# Mutating a minibinder against ribosome-binding factor A

Ribosome-binding factor A is a bacterial protein that helps the small ribosomal subunit mature. The site considered here spans its C-terminal helix and part of its β-sheet.

Target sequence: MSPASHRHERVGEEIAHEINAMLAGELKDPRLEGSVIASEVRVQPDMKHARVFINVQGTNKEQSDAIKALEHASGYIRRELVERLQLRRVPELHFTLDLSQEHVERIERLLKEMKKDKPSAAEQ

Starting minibinder, 86 residues: SLRRQFRRLVERARRTGDYDWLFDQLPRHRRRLLAFARAQEDAAVARWGEPGGEELFEATQRTIKGMLEDFISTLEMVLREIRRDQ

The predicted pose of the binder on its target:
């Protein structure tokens, strides 16, 4: 059980869960019809702002369009979060692409391939 | 540059037949890069809501993306060099 000083992390997890529920079929914008997932929500300790990291499967344009759609819908999303989480107020939401997850996975794959192909020094 | 640095490590490994140092440096750089990226992102999020905070965050994201892409390109080069030698 986390101390009270970690409340913003728990709220971030709850926000991510509810945003993903909304993305699963409650947001009608065609720019959100593809694979769009909130991968992480980071809430400031003072609870005034939250950064929502969004993973979008698609081209750079599709990724940018998804962020614009979420920004356009942010007022609606905040209203739903107040209701669903029964919070007196919800942090202001800021959406950004989660580019690091895909890059990290590619880095891990490349390192694994290199380890498999490592020349043996023992033969010298 | 990162690419040049690792090209020199590949050339040294090729010359000496000892690839241990090269293969030690690759995951060390991954660890340093990811820790740096996380720290910069945390710092930018903490300043969000201040004047210029969103621009700072966006610039931070562009920098991190570039660094990750540079490392990926470097890894691809190293992998190609290792495979060419075999």

The binder's second and third helices lie against the target helix, where I107, L110, L111 and M114 form a nonpolar strip bordered by charges. The loop joining the two binder helices, with the neighbouring turns, meets the target sheet around R42, R51, F53 and H94.

All structures and effects come from comparing predicted complexes, and none is measured. Each variant is made from, and compared with, the best design so far, called the parent sequence.

## 1. V45->I

Binder V45, near the end of helix 2, makes a backbone hydrogen bond to target Q44. With isoleucine here, computed binding goes down, and the mutation is dropped.

I45 rests against target R51 and H94, while binder W48 loses R51 and binder D42 switches its salt bridge from target R42 to R51. Among these neighbours, the extra methyl group may crowd the contact with the sheet.

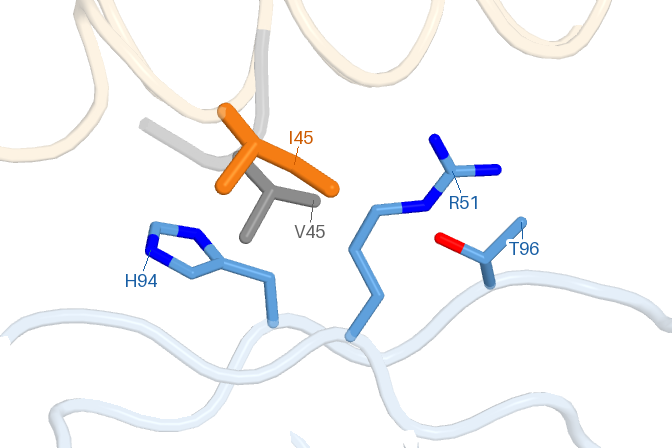
V45->I near target R51, H94 and T96, with the old binder laid onto the new pose (old side chain gray, new one orange, target residues blue). In every panel, a dashed line is a polar contact in that particular model; the description keeps to bonds found in a majority of the models.

## 2. K65->S

In helix 3, binder K65 lies against target L99. Predicted affinity is lower with serine, so lysine stays.

S65 only grazes target H103, and several contacts elsewhere lapse, including that of binder F57 with target T96. Serine is probably too short to cover the start of the target helix.

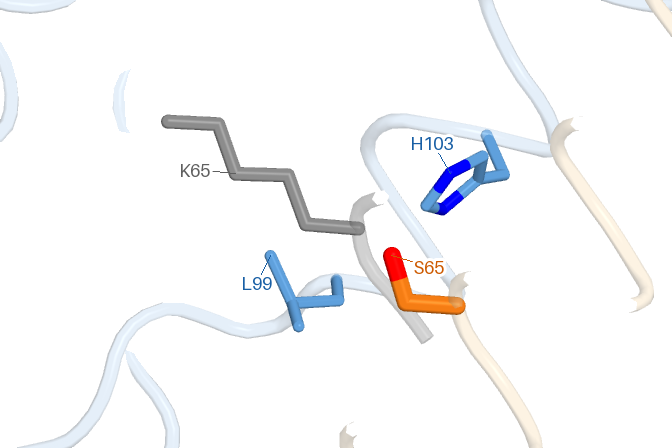
K65->S beside target L99 and H103.

## 3. I72->E and E76->D

Binder I72 sits among target H103, R106 and I107. One turn along helix 3, E76 pairs with target R106 and touches L110. The double variant is far less likely to bind, by the model, and is set aside.

No reliable complex is predicted. Burying a carboxylate beside target I107 would be costly, and aspartate may fall short of R106, but the two effects cannot be separated.

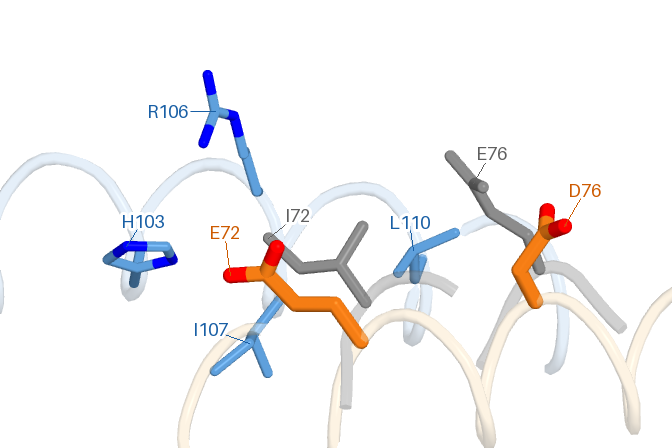
I72->E and E76->D with target H103, R106, I107 and L110.

## 4. R38->E and E76->G

R38, in binder helix 2, forms a salt bridge with target E40 and lies against R42 despite their like charge. Binder E76 pairs with target R106. Together the mutations are expected to reduce affinity greatly, and neither is kept.

The binder's placement becomes uncertain. Plausibly both salt bridges are lost, with E38 repelling target E40 and glycine loosening binder helix 3.

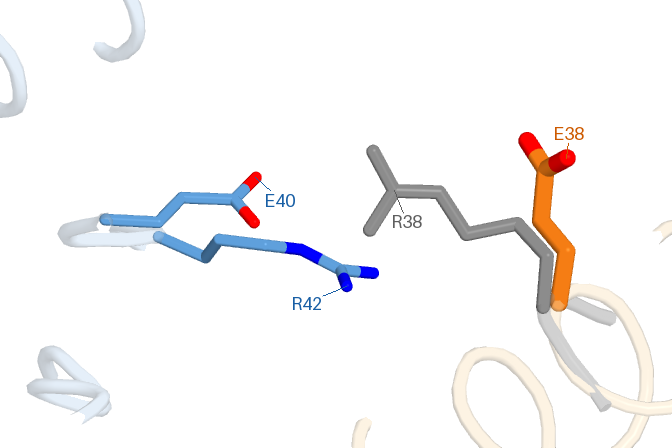
R38->E near target E40 and R42, with the variant laid onto the earlier design's pose.

## 5. Y19->M

Binder Y19, early in helix 2, touches K118 and P119 just beyond the target helix. Methionine leaves computed binding about level, and the parent sequence is retained.

M19 keeps only the contact with target P119, which suggests that this edge of the interface does not need an aromatic ring.

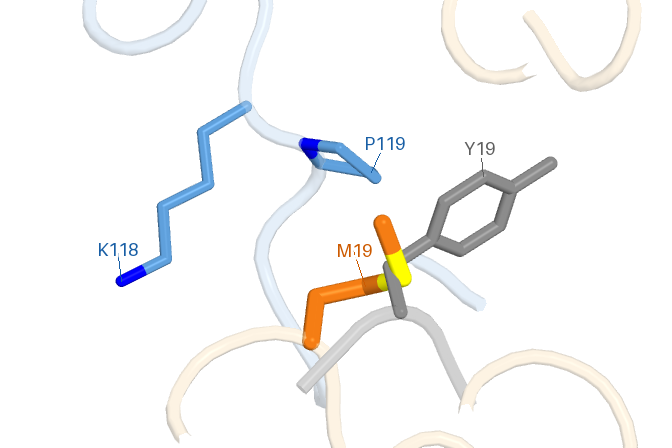
Y19->M alongside target K118 and P119.

## 6. W48->L

W48, in the binder loop, lies on target R51 and H94, hydrogen-bonds to H94 and makes a backbone hydrogen bond to Q44. The modelled interaction gets stronger with leucine, and this variant becomes the parent sequence.

L48 gives up the hydrogen bond to target H94 but keeps the other contacts and adds H49 and A50. Nearby, binder V45 reaches target R42, and binder E54 forms a salt bridge with target R51. The smaller side chain seems to let the loop settle more closely onto the sheet.

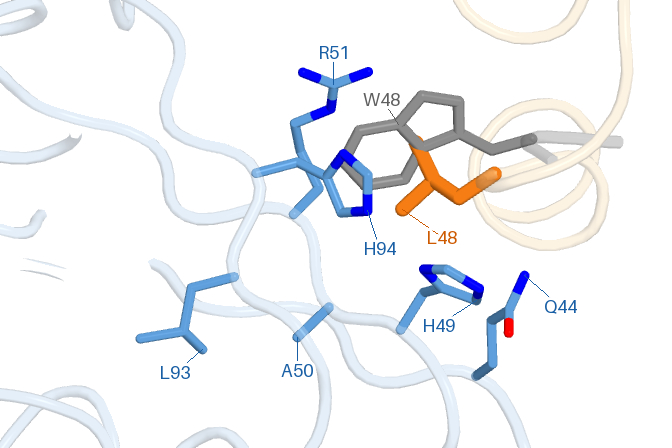
W48->L among target Q44, H49, A50, R51 and H94.

## 7. I72->L

Binder I72, which contacts target H103, R106 and I107, is exchanged for its isomer. Predicted affinity hardly moves, so isoleucine remains.

L72 touches the same residues, although binder E76 slips away from target L110. Nonpolar bulk appears to matter more here than the position of the branch.

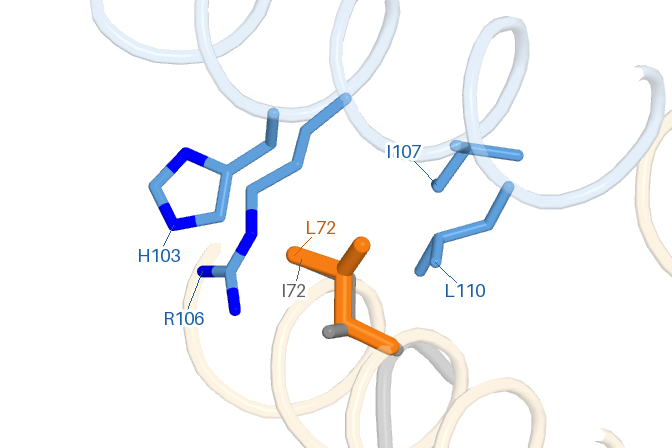
I72->L facing target H103, R106, I107 and L110.

## 8. D42->N and V45->I

In helix 2, binder D42 forms a salt bridge with target R42. Binder V45 now touches target R42 and R51 besides bonding to Q44. Computed binding goes up, and both mutations join L48 in the parent sequence.

N42 holds target R42 through a hydrogen bond, and I45 extends valine's contacts to target F53. The same V45->I mutation was unfavourable in variant 1, so its effect apparently depends on its neighbours. L48 may leave it more room, or N42 may supply the gain; no variant separates these possibilities.

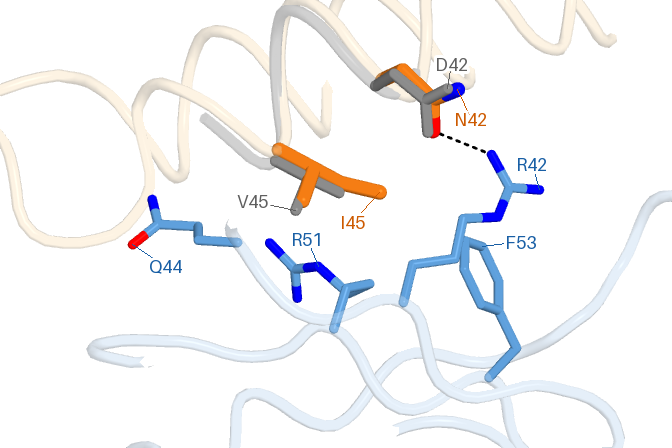
D42->N and V45->I with target R42, Q44, R51 and F53.

## 9. L79->V

Late in helix 3, binder L79 leans on target E113 and M114. The valine variant is about as likely to bind, by the model, and is not adopted.

V79 loses target E113 but still reaches M114, probably the more useful partner for a nonpolar side chain.

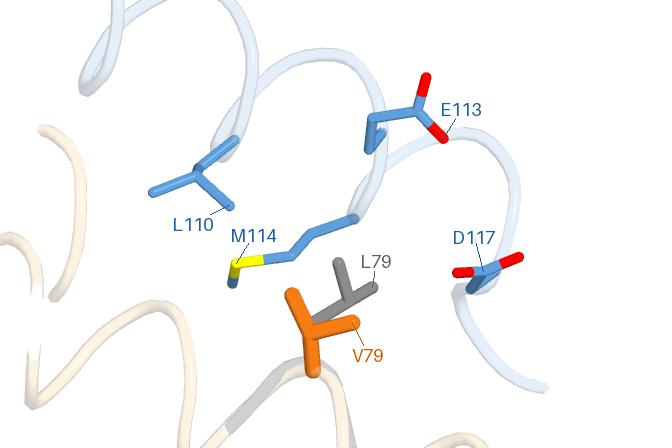
L79->V near target L110, E113, M114 and D117.

## 10. L48->K and R83->V

Binder L48 nestles against target H49, A50, R51 and H94. At the opposite end of the interface, binder R83 forms salt bridges with target E113 and D117. Predicted affinity is much lower for this pair, and the parent sequence stands.

The model finds no dependable arrangement of the two proteins. Lysine would bring positive charge close to target R51, and valine cannot form salt bridges, so both ends may be loosened at once.

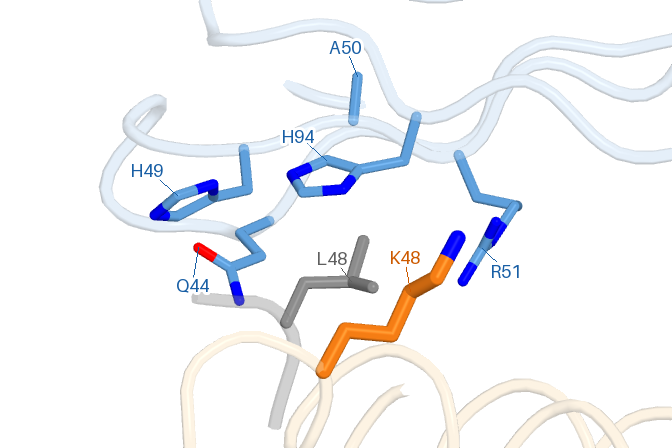
L48->K near target Q44, H49, A50, R51 and H94, with the variant laid onto the earlier design's pose.

## 11. L68->F

Binder L68, midway along helix 3, fits against target S100 and H103. Phenylalanine is expected to reduce affinity and is not carried forward.

The ring contacts target H103 and I107 but leaves S100. Meanwhile binder L75 loses target I107, and binder R30 loses target L111. The added bulk seems to gain its new contact at the expense of existing ones.

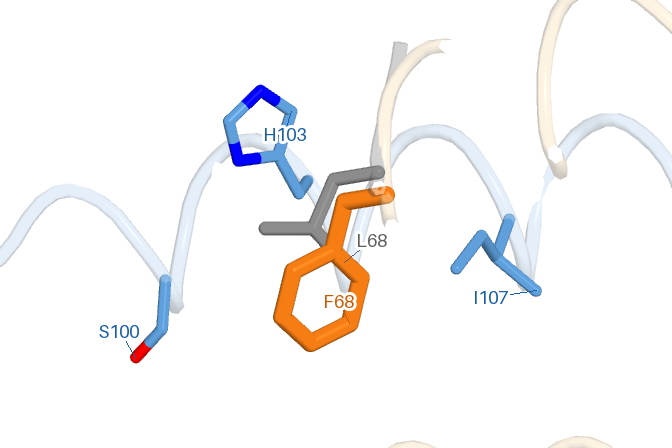
L68->F against target S100, H103 and I107.

## 12. K65->E

In the current parent sequence, binder K65 rests on target H103. Reversing its charge makes little difference to computed binding, and lysine is kept.

E65 also lies on target H103. Set beside the earlier serine variant, this suggests that length matters more than charge here, although the two were made in different backgrounds.

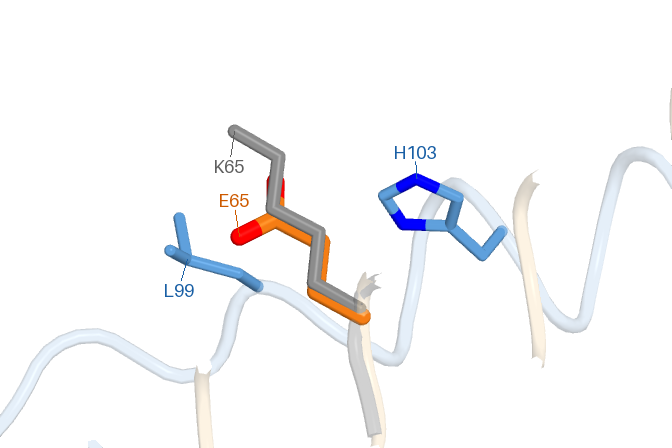
K65->E next to target L99 and H103.

## 13. P27->W and N42->I

Both positions are in binder helix 2, where P27 scarcely reaches target L111 and N42 hydrogen-bonds to target R42. The modelled interaction gets much weaker, and the variant is discarded.

W27 makes fuller contact with target L111, but I42 only brushes R42. Losing a polar partner for that arginine may outweigh the new packing, or replacing proline with a large ring may reshape the helix.

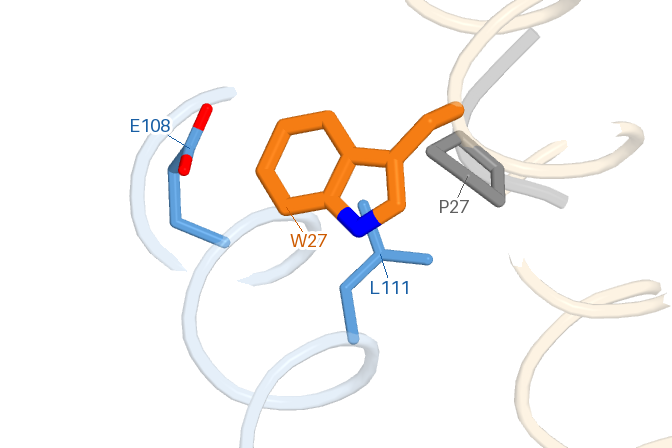
P27->W beside target E108 and L111.

## 14. F57->R and R83->K

Early in helix 3, binder F57 covers target R51, F53 and T96, while binder R83 pairs with target E113 and D117. Computed binding goes down sharply, so neither mutation is retained.

R57 loses target F53 and places its positive charge beside R51. K83 keeps only the salt bridge to target E113. Repulsion and lost aromatic packing are likely costs, though the missing bridge may also contribute.

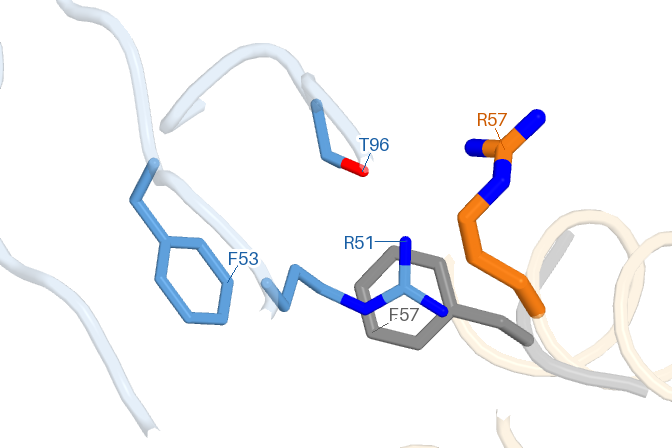
F57->R over target R51, F53 and T96.

## 15. L68->K and L75->Y

Binder L68 touches target S100 and H103. Two turns along helix 3, L75 sits amid target I107, L110, L111 and M114. This variant is less likely to bind, by the model, and both leucines stay.

K68 keeps only target H103, and Y75 only L110. Salt bridges form from binder K65 and E69 to target E102 and R106, while that from binder R30 to target E108 disappears. The new charge pairs apparently cannot offset a poorer fit between the helices.

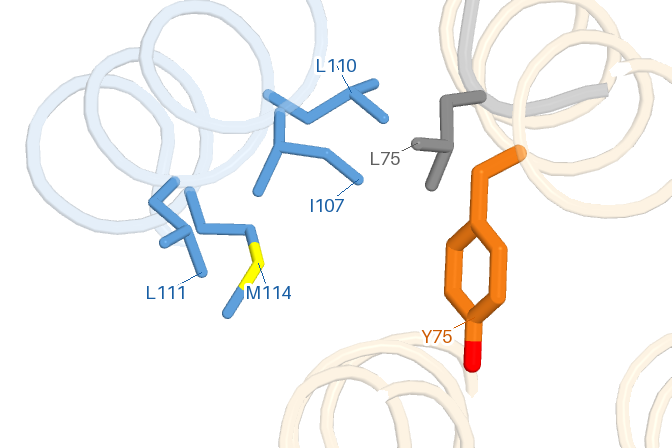
L75->Y among target I107, L110, L111 and M114.

## 16. L68->S and V78->M

Binder L68, lying on target S100 and H103, is mutated along with V78, which meets target M114 from the same helix. Predicted affinity is far lower, leaving the parent sequence in place.

M78 still touches target M114, but S68 loses S100, and binder K65 and E69 both let go of target H103. Serine may leave a gap in the packing. That would fit a preference for leucine at 68, although methionine could share the blame.

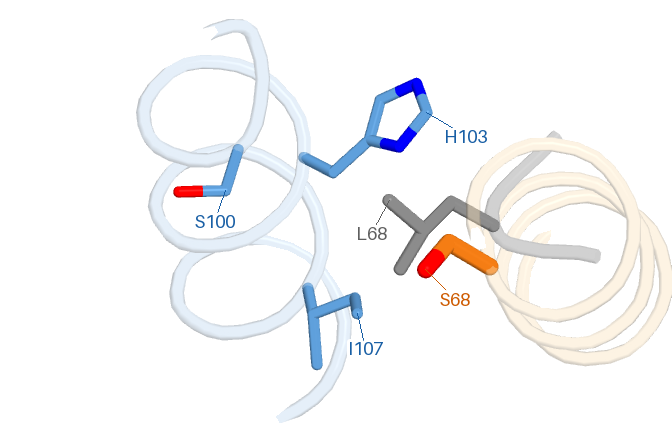
L68->S with target S100, H103 and I107.

## 17. D20->M and N42->E

In helix 2, binder D20 forms a salt bridge with target K118, and binder N42 hydrogen-bonds to target R42. These mutations are expected to reduce affinity greatly and are not kept.

M20 merely rests against target K118, which pairs with binder D24 instead. Binder Y19 and I82 lose target P119, and I82 also loses D117. Despite its complementary charge, E42 hardly reaches target R42. Either a looser hold beyond the target helix or the lost hydrogen bond could explain the result.

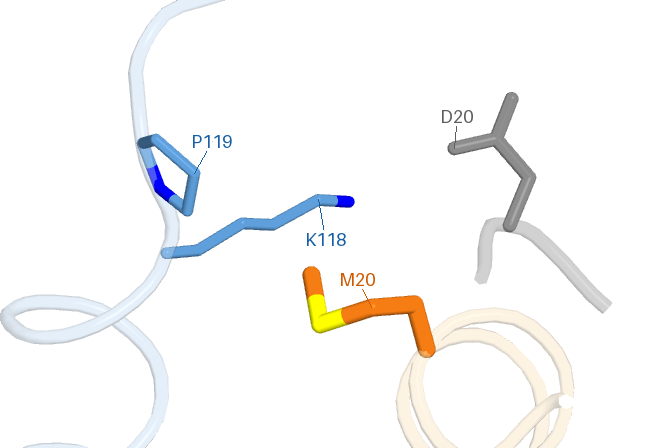
D20->M near target K118 and P119, with the old binder laid onto the new pose.

## The resulting design and what the target favors

The best design is variant 8, which carries D42->N, V45->I and W48->L, all facing the target sheet. Its predicted affinity is far higher than that of the starting design, and its interface is modelled with confidence.

Final sequence: SLRRQFRRLVERARRTGDYDWLFDQLPRHRRRLLAFARAQENAAIARLGEPGGEELFEATQRTIKGMLEDFISTLEMVLREIRRDQ

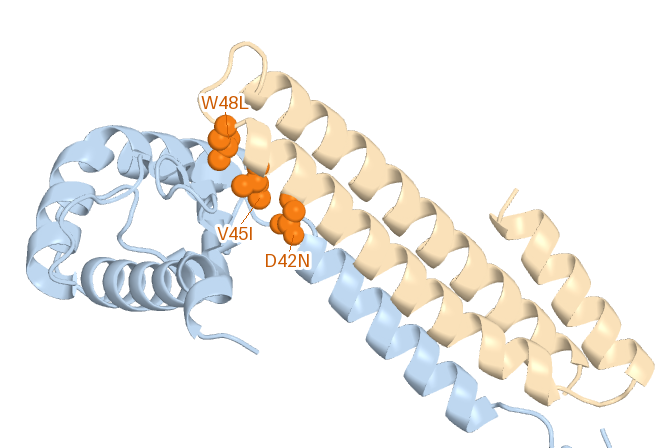
The final complex, with the target pale blue, the binder pale orange and the side chains that differ from the start as orange spheres.

At the sheet, the predictions favor close nonpolar packing around target R51, F53 and H94. This comes from leucine at binder position 48, phenylalanine at 57 and isoleucine at 45, the last favored only in the company of L48 and N42. Asparagine at 42 gives target R42 a polar partner.

Along the target helix, they favor medium-sized aliphatic side chains: leucine at binder positions 68 and 75, and isoleucine or leucine at 72. The best design also keeps the flanking salt bridges from binder D20, R38, E76 and R83, although these residues, like F57 and L75, were changed only in double variants. Binder positions 19, 65 and 79 are more tolerant, accepting methionine, glutamate and valine respectively.

The predictions argue against aromatic bulk at binder position 68 and a short side chain at 65. With less certainty, because the mutations came in pairs, they also disfavor tyrosine at 75, a charge at 72, and positive side chains at 48 or 57, next to target R51.